Reshaping a minibinder against UPF0225 protein EBS_1328

The surface this binder covered on its target, the bacterial UPF0225 protein EBS_1328, came in two parts. One was a patch of helices and strands where aromatic side chains lay among charged ones. The other was a long loop region toward the C terminus, dotted with prolines and rich in arginine and lysine.

Target sequence: MTACHCGSGLAYADCCGPFIAGERPAPTAEALMRSRYSAYVVEAIDYLGETLHPEHRSDWDRAATARWAAASQWLGLEVVATEGGGPDEETGMVEFIARFTENGQPRRHHERSRFARVDGRWYYVDGEIPKPQTQRKEGPRVGRNDPCPCGSGKKFKKCCGQ

Starting binder sequence: NSEEELEDYNYDIAEYIAWDIEDLLDEFEFEDEEALKEIERKLEYLRDFVDENEMDEEMREWVRKLFRRYYAKKEAFLDYQMLMKYIR

Predicted starting complex, target first:
Amino acid sequence: MTACHCGSGLAYADCCGPFIAGERPAPTAEALMRSRYSAYVVEAIDYLGETLHPEHRSDWDRAATARWAAASQWLGLEVVATEGGGPDEETGMVEFIARFTENGQPRRHHERSRFARVDGRWYYVDGEIPKPQTQRKEGPRVGRNDPCPCGSGKKFKKCCGQ
Amino acid sequence: NSEEELEDYNYDIAEYIAWDIEDLLDEFEFEDEEALKEIERKLEYLRDFVDENEMDEEMREWVRKLFRRYYAKKEAFLDYQMLMKYIR
């Protein structure tokens, strides 16, 4: 009995295996996302193509996907958040971090993936990359050695910047 | 004294470069590889300048913060490239 690659805590045969084998469709967006991760691990490349939303398949590069899956050592999956995607819903979002190595270098992929159900089957629609938070300074810039804006005649570091 | 004046002069130079890097980081669109390369070059220059002039901990900590912001943006850029090449 082999634990599922997706980190669910279930056996592969009770988690992603039946979906990848085509025995039954993934019942939720999260289940589909987990099965797509496992498909990269086991190099089930056709499953990755089959689970792309029909409107988005024409641009998919199967050969590049296969090379990436084969070249990577897959280290794990973390599901960060989900929104919708339940068995009775039509859309869903799953945010995840996949960790792997490529040429001995640790890598991670962080994505918010959107899913849609079409004729009872879940498909990957598209993803977006969470933007790093921007730290912005409010107000005008004052250099440490600039004259203090209070008008004292002292450098900022010796006045208001203490 | 001339040592304090030189230290202030060098700090002003580093400060100007650090602000320039902050602006580039703030404006960065994660699909823009050339912008990322420009930020990296400026960061490496600033780090070397700060080390060469043995600048104080305030500037060194500022440089470390800029590198952390840069690496966060670089990770997002790499995620974007992987999405476009291997997932979409």

The binder had 88 residues. Its acidic helix 1 met the target's loop around R141 to N145, while helix 3 ran past the target's P132 and I129 to the aromatic patch around W68. Each variant was made from the running best and compared with it. All structures and binding effects here were computed rather than measured, so any of them may be mistaken.

1. The variant with W to D at position 19 and D to L at position 79 had an estimated affinity far below that of the starting design. On helix 1, W19 had rested against the target's R141, V142 and G143, and on helix 3, D79 had met the target's H109 and I129. The variant could not be placed reliably on the target. Losing the broad tryptophan ring was a plausible cost, as was fitting leucine into a polar residue's place, but the two effects could not be separated.

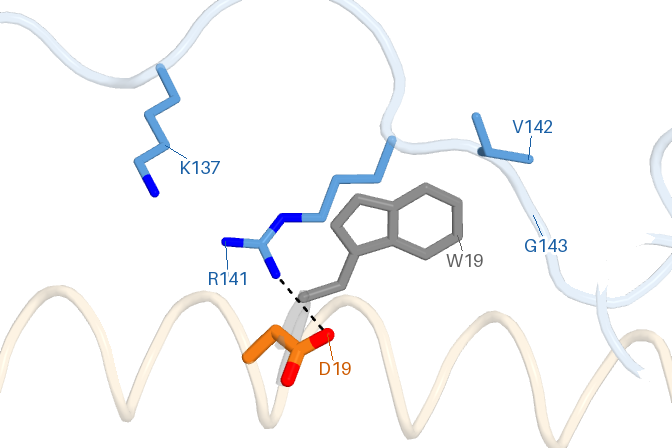
W to D at position 19, with the old side chain in gray, the new one in orange, and target residues including R141, V142 and G143 in blue. These views use one predicted model apiece and draw its polar contacts as dashes; the description keeps to bonds found in a majority of the models.

2. Adding D to H at position 8 and D to I at position 79 was expected to make binding far weaker. D8, on helix 1, had formed salt bridges with the target's K155 and K157 and a backbone hydrogen bond to its N145. Histidine lacks the negative charge that suits those lysines, and isoleucine might have crowded the target near H109. With no dependable model of the complex, either change could have been responsible.

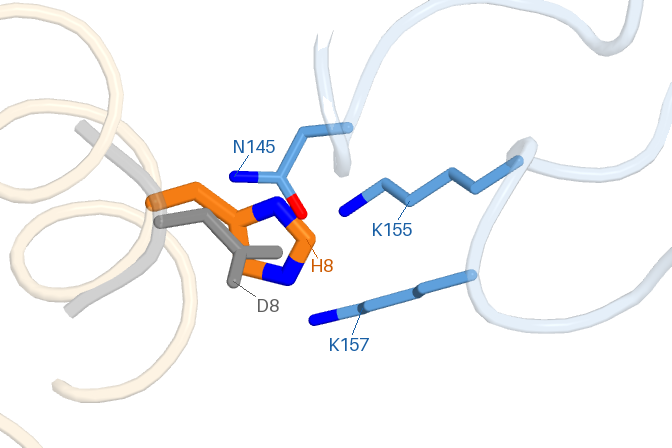
D to H at position 8, laid onto the earlier design's pose beside target N145, K155 and K157.

3. The likely effect of I to S at position 87 was that binding became neither stronger nor weaker. Near the end of helix 3, I87 had nestled against the target's W68, H109 and Y124, whereas serine only grazed its E111 and Y124. Meanwhile the binder's M82 picked up contacts with target W68 and H109, which may have made up for the loss. The change was not kept.

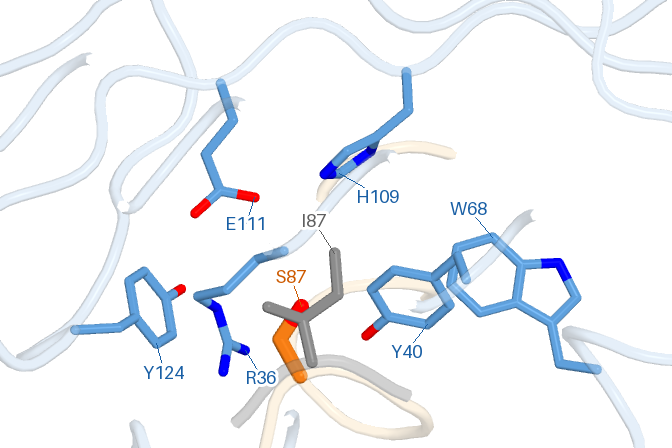
I to S at position 87, with target W68, H109, E111 and Y124.

4. Grafting I to H at position 87 and R to Y at position 88 onto the running best loosened its predicted grip. I87 had touched the aromatic patch, and the binder's last residue, R88, had made a salt bridge with the target's D126. The new contacts were too uncertain to read. Since serine had been tolerated at 87, the lost charge was a reasonable suspect, though histidine might also have fitted poorly.

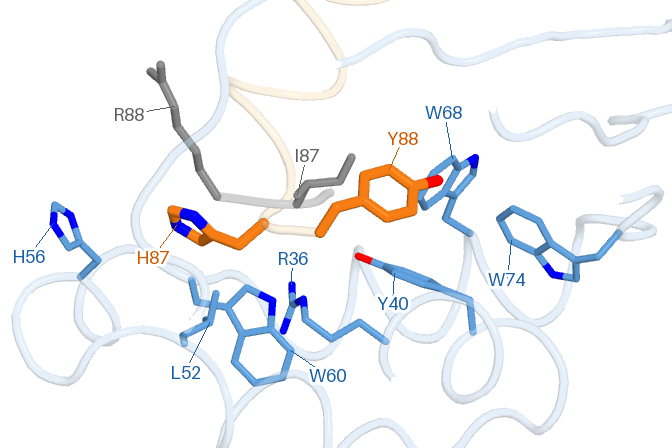
I to H at position 87 and R to Y at position 88, laid onto the earlier design's pose near target R36, Y40, W60 and W68.

5. Where D to S was made at position 79, the binder's predicted affinity climbed. Serine kept the contacts with the target's H109 and I129 and added a hydrogen bond to the backbone of its R108. A small hydroxyl side chain apparently suited this spot beside the strand better than a charged carboxylate. Elsewhere, the binder's D26 reached target R136 and its M82 reached target W68, while its F30 left target I129. This variant became the running best.

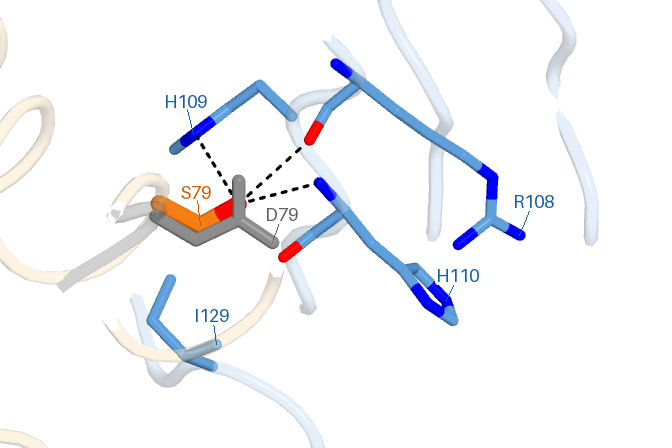
D to S at position 79, with target R108, H109, H110 and I129.

6. With K to A at position 73, affinity was estimated to be close to that of the running best. This helix 3 lysine had only brushed the target's P132 and T134, and alanine just reached P132. The binder's F30 also regained target I129. The lysine seemed to have contributed little, and the running best stayed as it was.

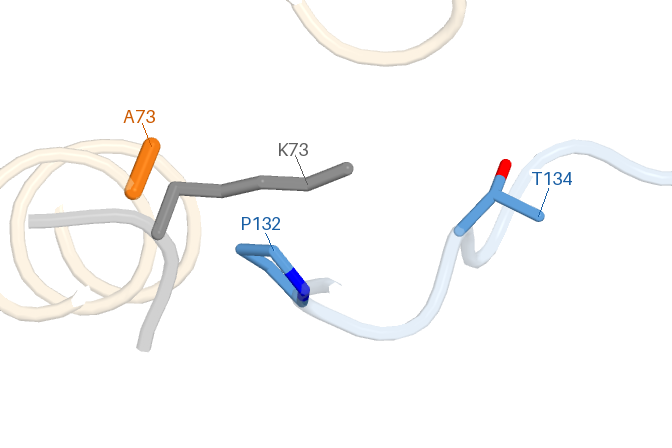
K to A at position 73, with target P132 and T134.

7. Adding W to Q at position 19 and A to R at position 76 was predicted to weaken binding greatly, and no trustworthy arrangement of the complex emerged. Glutamine offered much less surface than the tryptophan that had covered the target's R141 to G143. On helix 3, A76 had sat against the target's P132, where arginine would bring both bulk and positive charge to an already basic loop. Either change could have accounted for the drop.

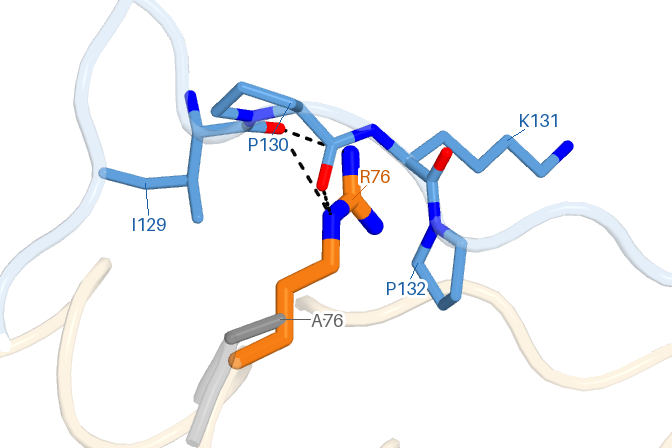
A to R at position 76, with target I129, P130, K131 and P132.

8. The computed effect of D to Q at position 56 and M to H at position 82 was much weaker binding. D56, in a binder loop, had paired with the target's R144, and M82, on helix 3, had leaned on its W68, F100 and R107. One change removed a complementary charge, and the other replaced a flexible hydrophobic chain with a polar ring. The modelled complex was too uncertain to suggest which mattered more.

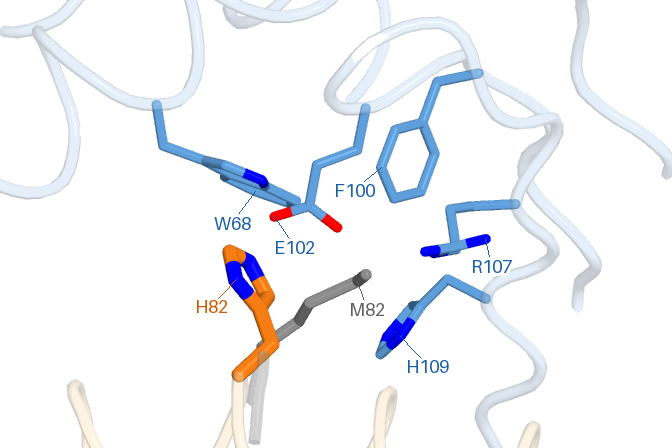
M to H at position 82, laid onto the earlier design's pose near target W68, F100 and R107.

9. Grafting D to N at position 23 and E to D at position 58 onto the running best sharply loosened its modelled grip. D23 on helix 1 had formed a salt bridge with the target's R141, and E58 on helix 3 had done the same with its R144. No reliable placement was found for the variant. Both changes were chemically modest, one removing a charge and the other shortening its reach, which suggested that at least one of these pairings had little tolerance.

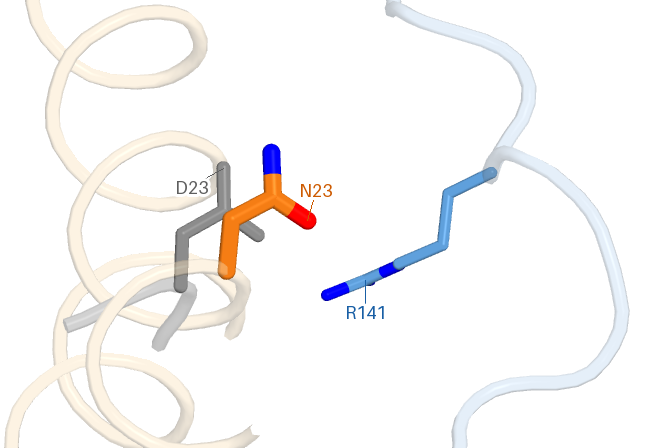
D to N at position 23, with target R141.

10. Where W to E at position 19 was combined with L to I at position 83, predicted affinity fell steeply, and the binder's position on the target was left unresolved. L83, on helix 3, had touched the target's I129, and isoleucine's branch near the backbone might have fitted less well. Every replacement of W19 so far had accompanied a large loss, hinting that its ring mattered against the target's R141 to G143, although none had been made alone.

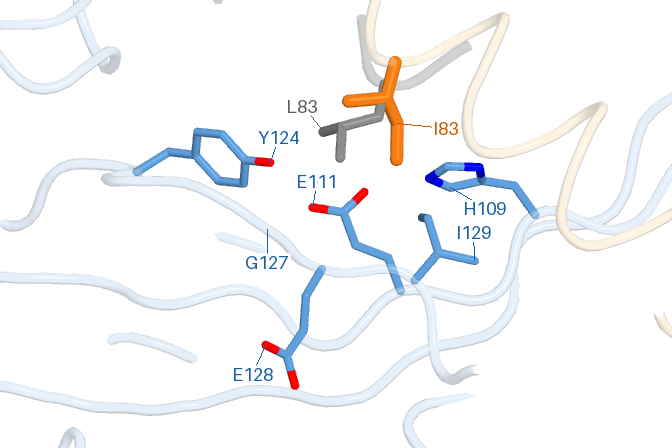
L to I at position 83, laid onto the earlier design's pose near target H109, Y124, G127 and I129.

11. The variant with S to T at position 79 had an estimated affinity far lower than that of the running best. Serine had hydrogen bonded to the backbone of the target's R108 while fitting against its H109 and I129. Threonine kept the hydroxyl and added only a methyl group, yet gave no dependable complex. The simplest inference was a site with little room for extra nonpolar bulk, which also fitted the variants carrying leucine or isoleucine here.

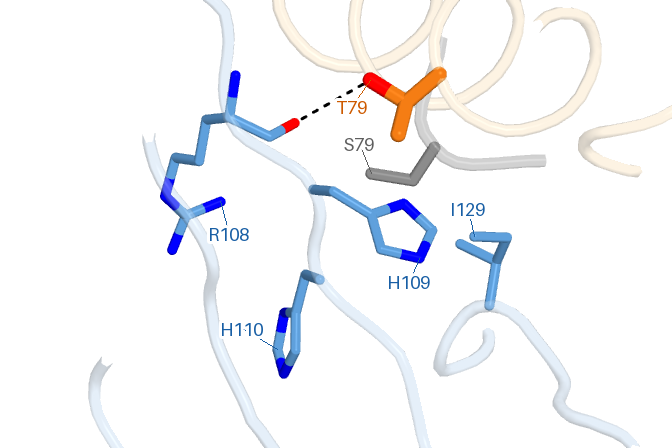
S to T at position 79, with target R108, H109, H110 and I129.

12. Adding A to M at position 76 was expected to make binding weaker. Methionine kept alanine's contact with the target's P132 and also reached its I129, and the binder's D23 gained a salt bridge with target R136. However, the binder's A72 came away from target P132 and its L83 from target I129. The longer side chain probably made its own contact at the expense of its neighbours on helix 3.

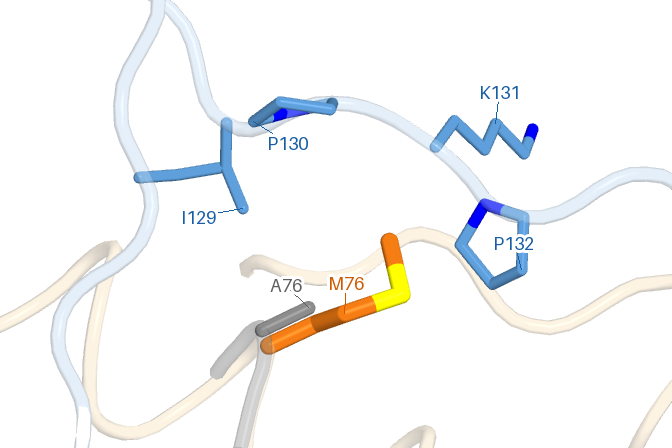
A to M at position 76, with target I129, P130, K131 and P132.

13. The likely effect of E to W at position 58 and A to I at position 72 was that binding got weaker. Tryptophan gave up the salt bridge with the target's R144 and found no lasting contact in return. Further along helix 3, isoleucine lay against the target's P132, as alanine had. The lost charge pair was the more visible cost, but a penalty from the larger residue at 72 could not be excluded.

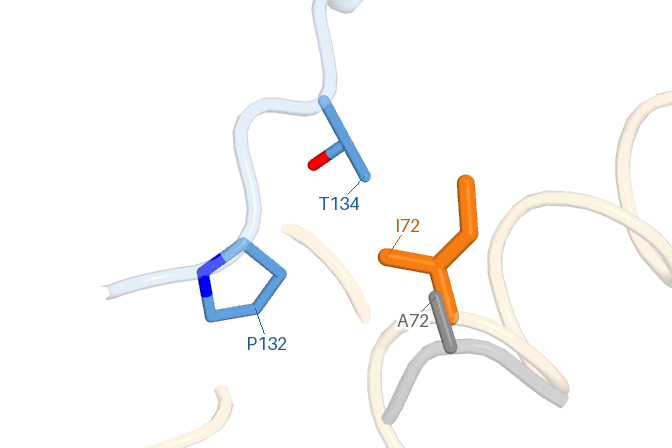
A to I at position 72, with target P132 and T134.

14. Grafting A to S at position 72 onto the running best left its predicted grip about the same. Serine made only a glancing contact with the target's P132, where alanine had sat more firmly, while the binder's R88 gained a hydrogen bond to the backbone of target G127. These small shifts may have balanced out, and alanine was retained.

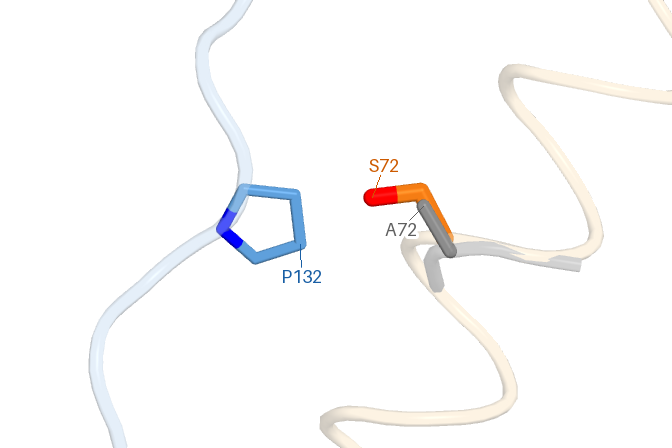
A to S at position 72, with target P132.

15. Where K to L at position 73 and M to I at position 82 were made together, computed affinity rose. Leucine settled on the target's P132, which lysine had hardly reached, and isoleucine kept the target's W68 and F100 while exchanging its R107 for H109. The binder's F28 gained a backbone hydrogen bond to target K131, and its F30 met target I129. In return, the binder's E4 and E58 lost salt bridges to target K158 and R144, and its I87 left target W68. A better nonpolar fit along helix 3 may have outweighed those losses, though neither change could be credited alone. Both were carried forward.

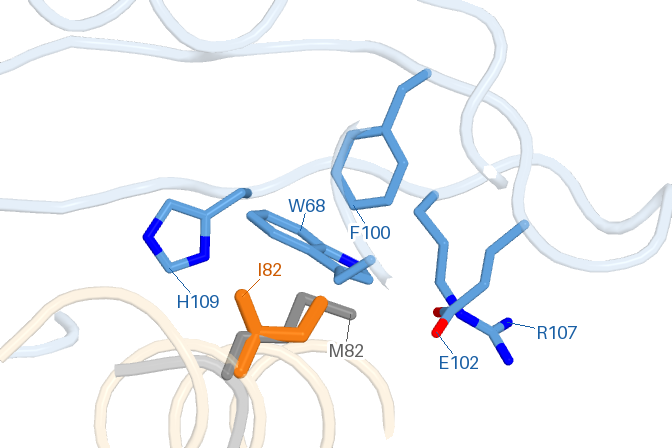
M to I at position 82, with target W68, F100, R107 and H109.

16. With R to E at position 69 and I to S at position 82, affinity was estimated to be higher than that of the running best. On helix 3, R69 had touched the target's T134. Glutamate kept that contact and added a hydrogen bond to the backbone of target Q135 and a salt bridge with target R136. Serine at 82 retained only the target's W68. The backbones of the binder's L25 and D26 gained hydrogen bonds to target K131, and D26 another to target T134, while the binder's E75 lost a salt bridge to target R108 and its Y86 a backbone hydrogen bond to target Y40. Reversing the charge beside a basic loop was a plausible explanation, but it was not tested alone. This pair entered the running best.

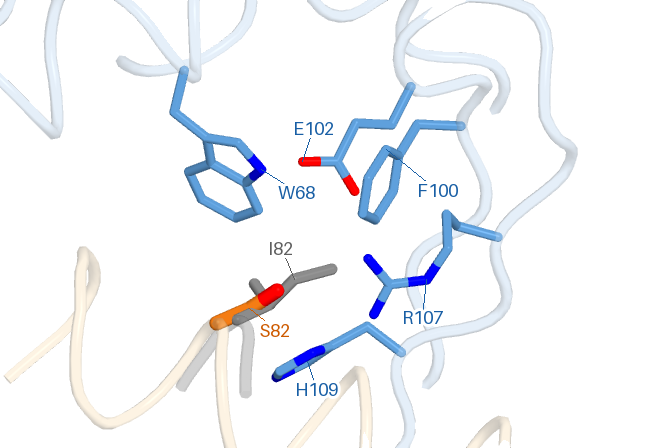
I to S at position 82, with target W68, F100 and H109.

17. Adding E to R at position 27 was expected to make little difference to binding. At this helix 1 position, both glutamate and arginine merely skimmed the target's K131. Charge apparently counted for little at the fringe of the interface, and the change was not kept.

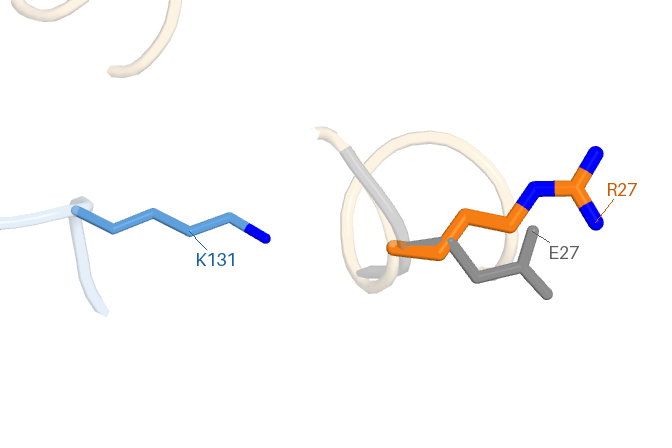
E to R at position 27, with target K131.

18. The predicted effect of L to F at position 73 was that binding got neither stronger nor weaker. Leucine by now rested on the target's K131, whereas phenylalanine lay against its P132 and T134. Hydrogen bonds from the binder's L25 backbone to target K131 and from its D26 to target T134 were lost, perhaps cancelling any benefit of the ring. Leucine stayed.

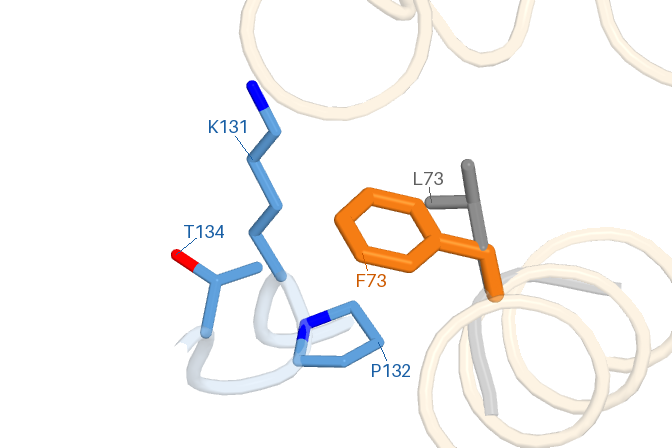
L to F at position 73, with target K131, P132 and T134.

The best design overall was variant 16, which was predicted to bind far better than the start and had a confidently modelled interface. It differed from the start by R to E at position 69, K to L at position 73, D to S at position 79 and M to S at position 82, all on helix 3.

Final binder sequence: NSEEELEDYNYDIAEYIAWDIEDLLDEFEFEDEEALKEIERKLEYLRDFVDENEMDEEMREWVRKLFREYYALKEAFLSYQSLMKYIR

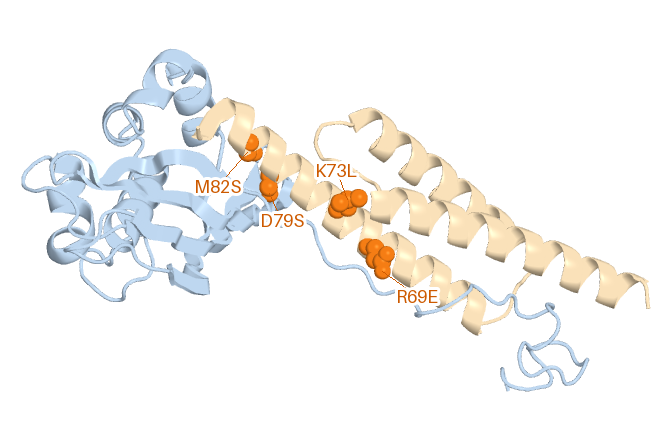
The whole final complex, with the target in pale blue, the binder in pale orange and the side chains that differ from the start as orange spheres.

Along the target's basic loop, the predictions favored acidic binder residues within reach of a partner. In the final model, the binder's D8 paired with target K155 and K157, its E22 and D23 with target R141, its D56 with target R144, and its E22, D26 and E69 with target R136. Among these charges, the binder's W19 laid a broad ring over the target's R141 to G143. Variants that replaced this tryptophan or the acids at 8, 23, 56 or 58 all fared worse, though always with a second change present, and the salt bridge from 58 was absent from the final design.

Along helix 3, the predictions favored small side chains at close approaches: alanine or serine at 72 and alanine at 76 beside the target's P132, and above all serine at 79, bonded to the backbone of the target's R108. Leucine and phenylalanine served about equally at 73, and position 82 did not require a large hydrophobic residue in the final setting. At the binder's end, Y86 and I87 covered the aromatic patch, although 87 tolerated serine, and R88 paired with the target's D126. The clearest thing to avoid was extra bulk at 76 or 79, and at 79 a single added methyl group was enough for a large predicted loss of binding.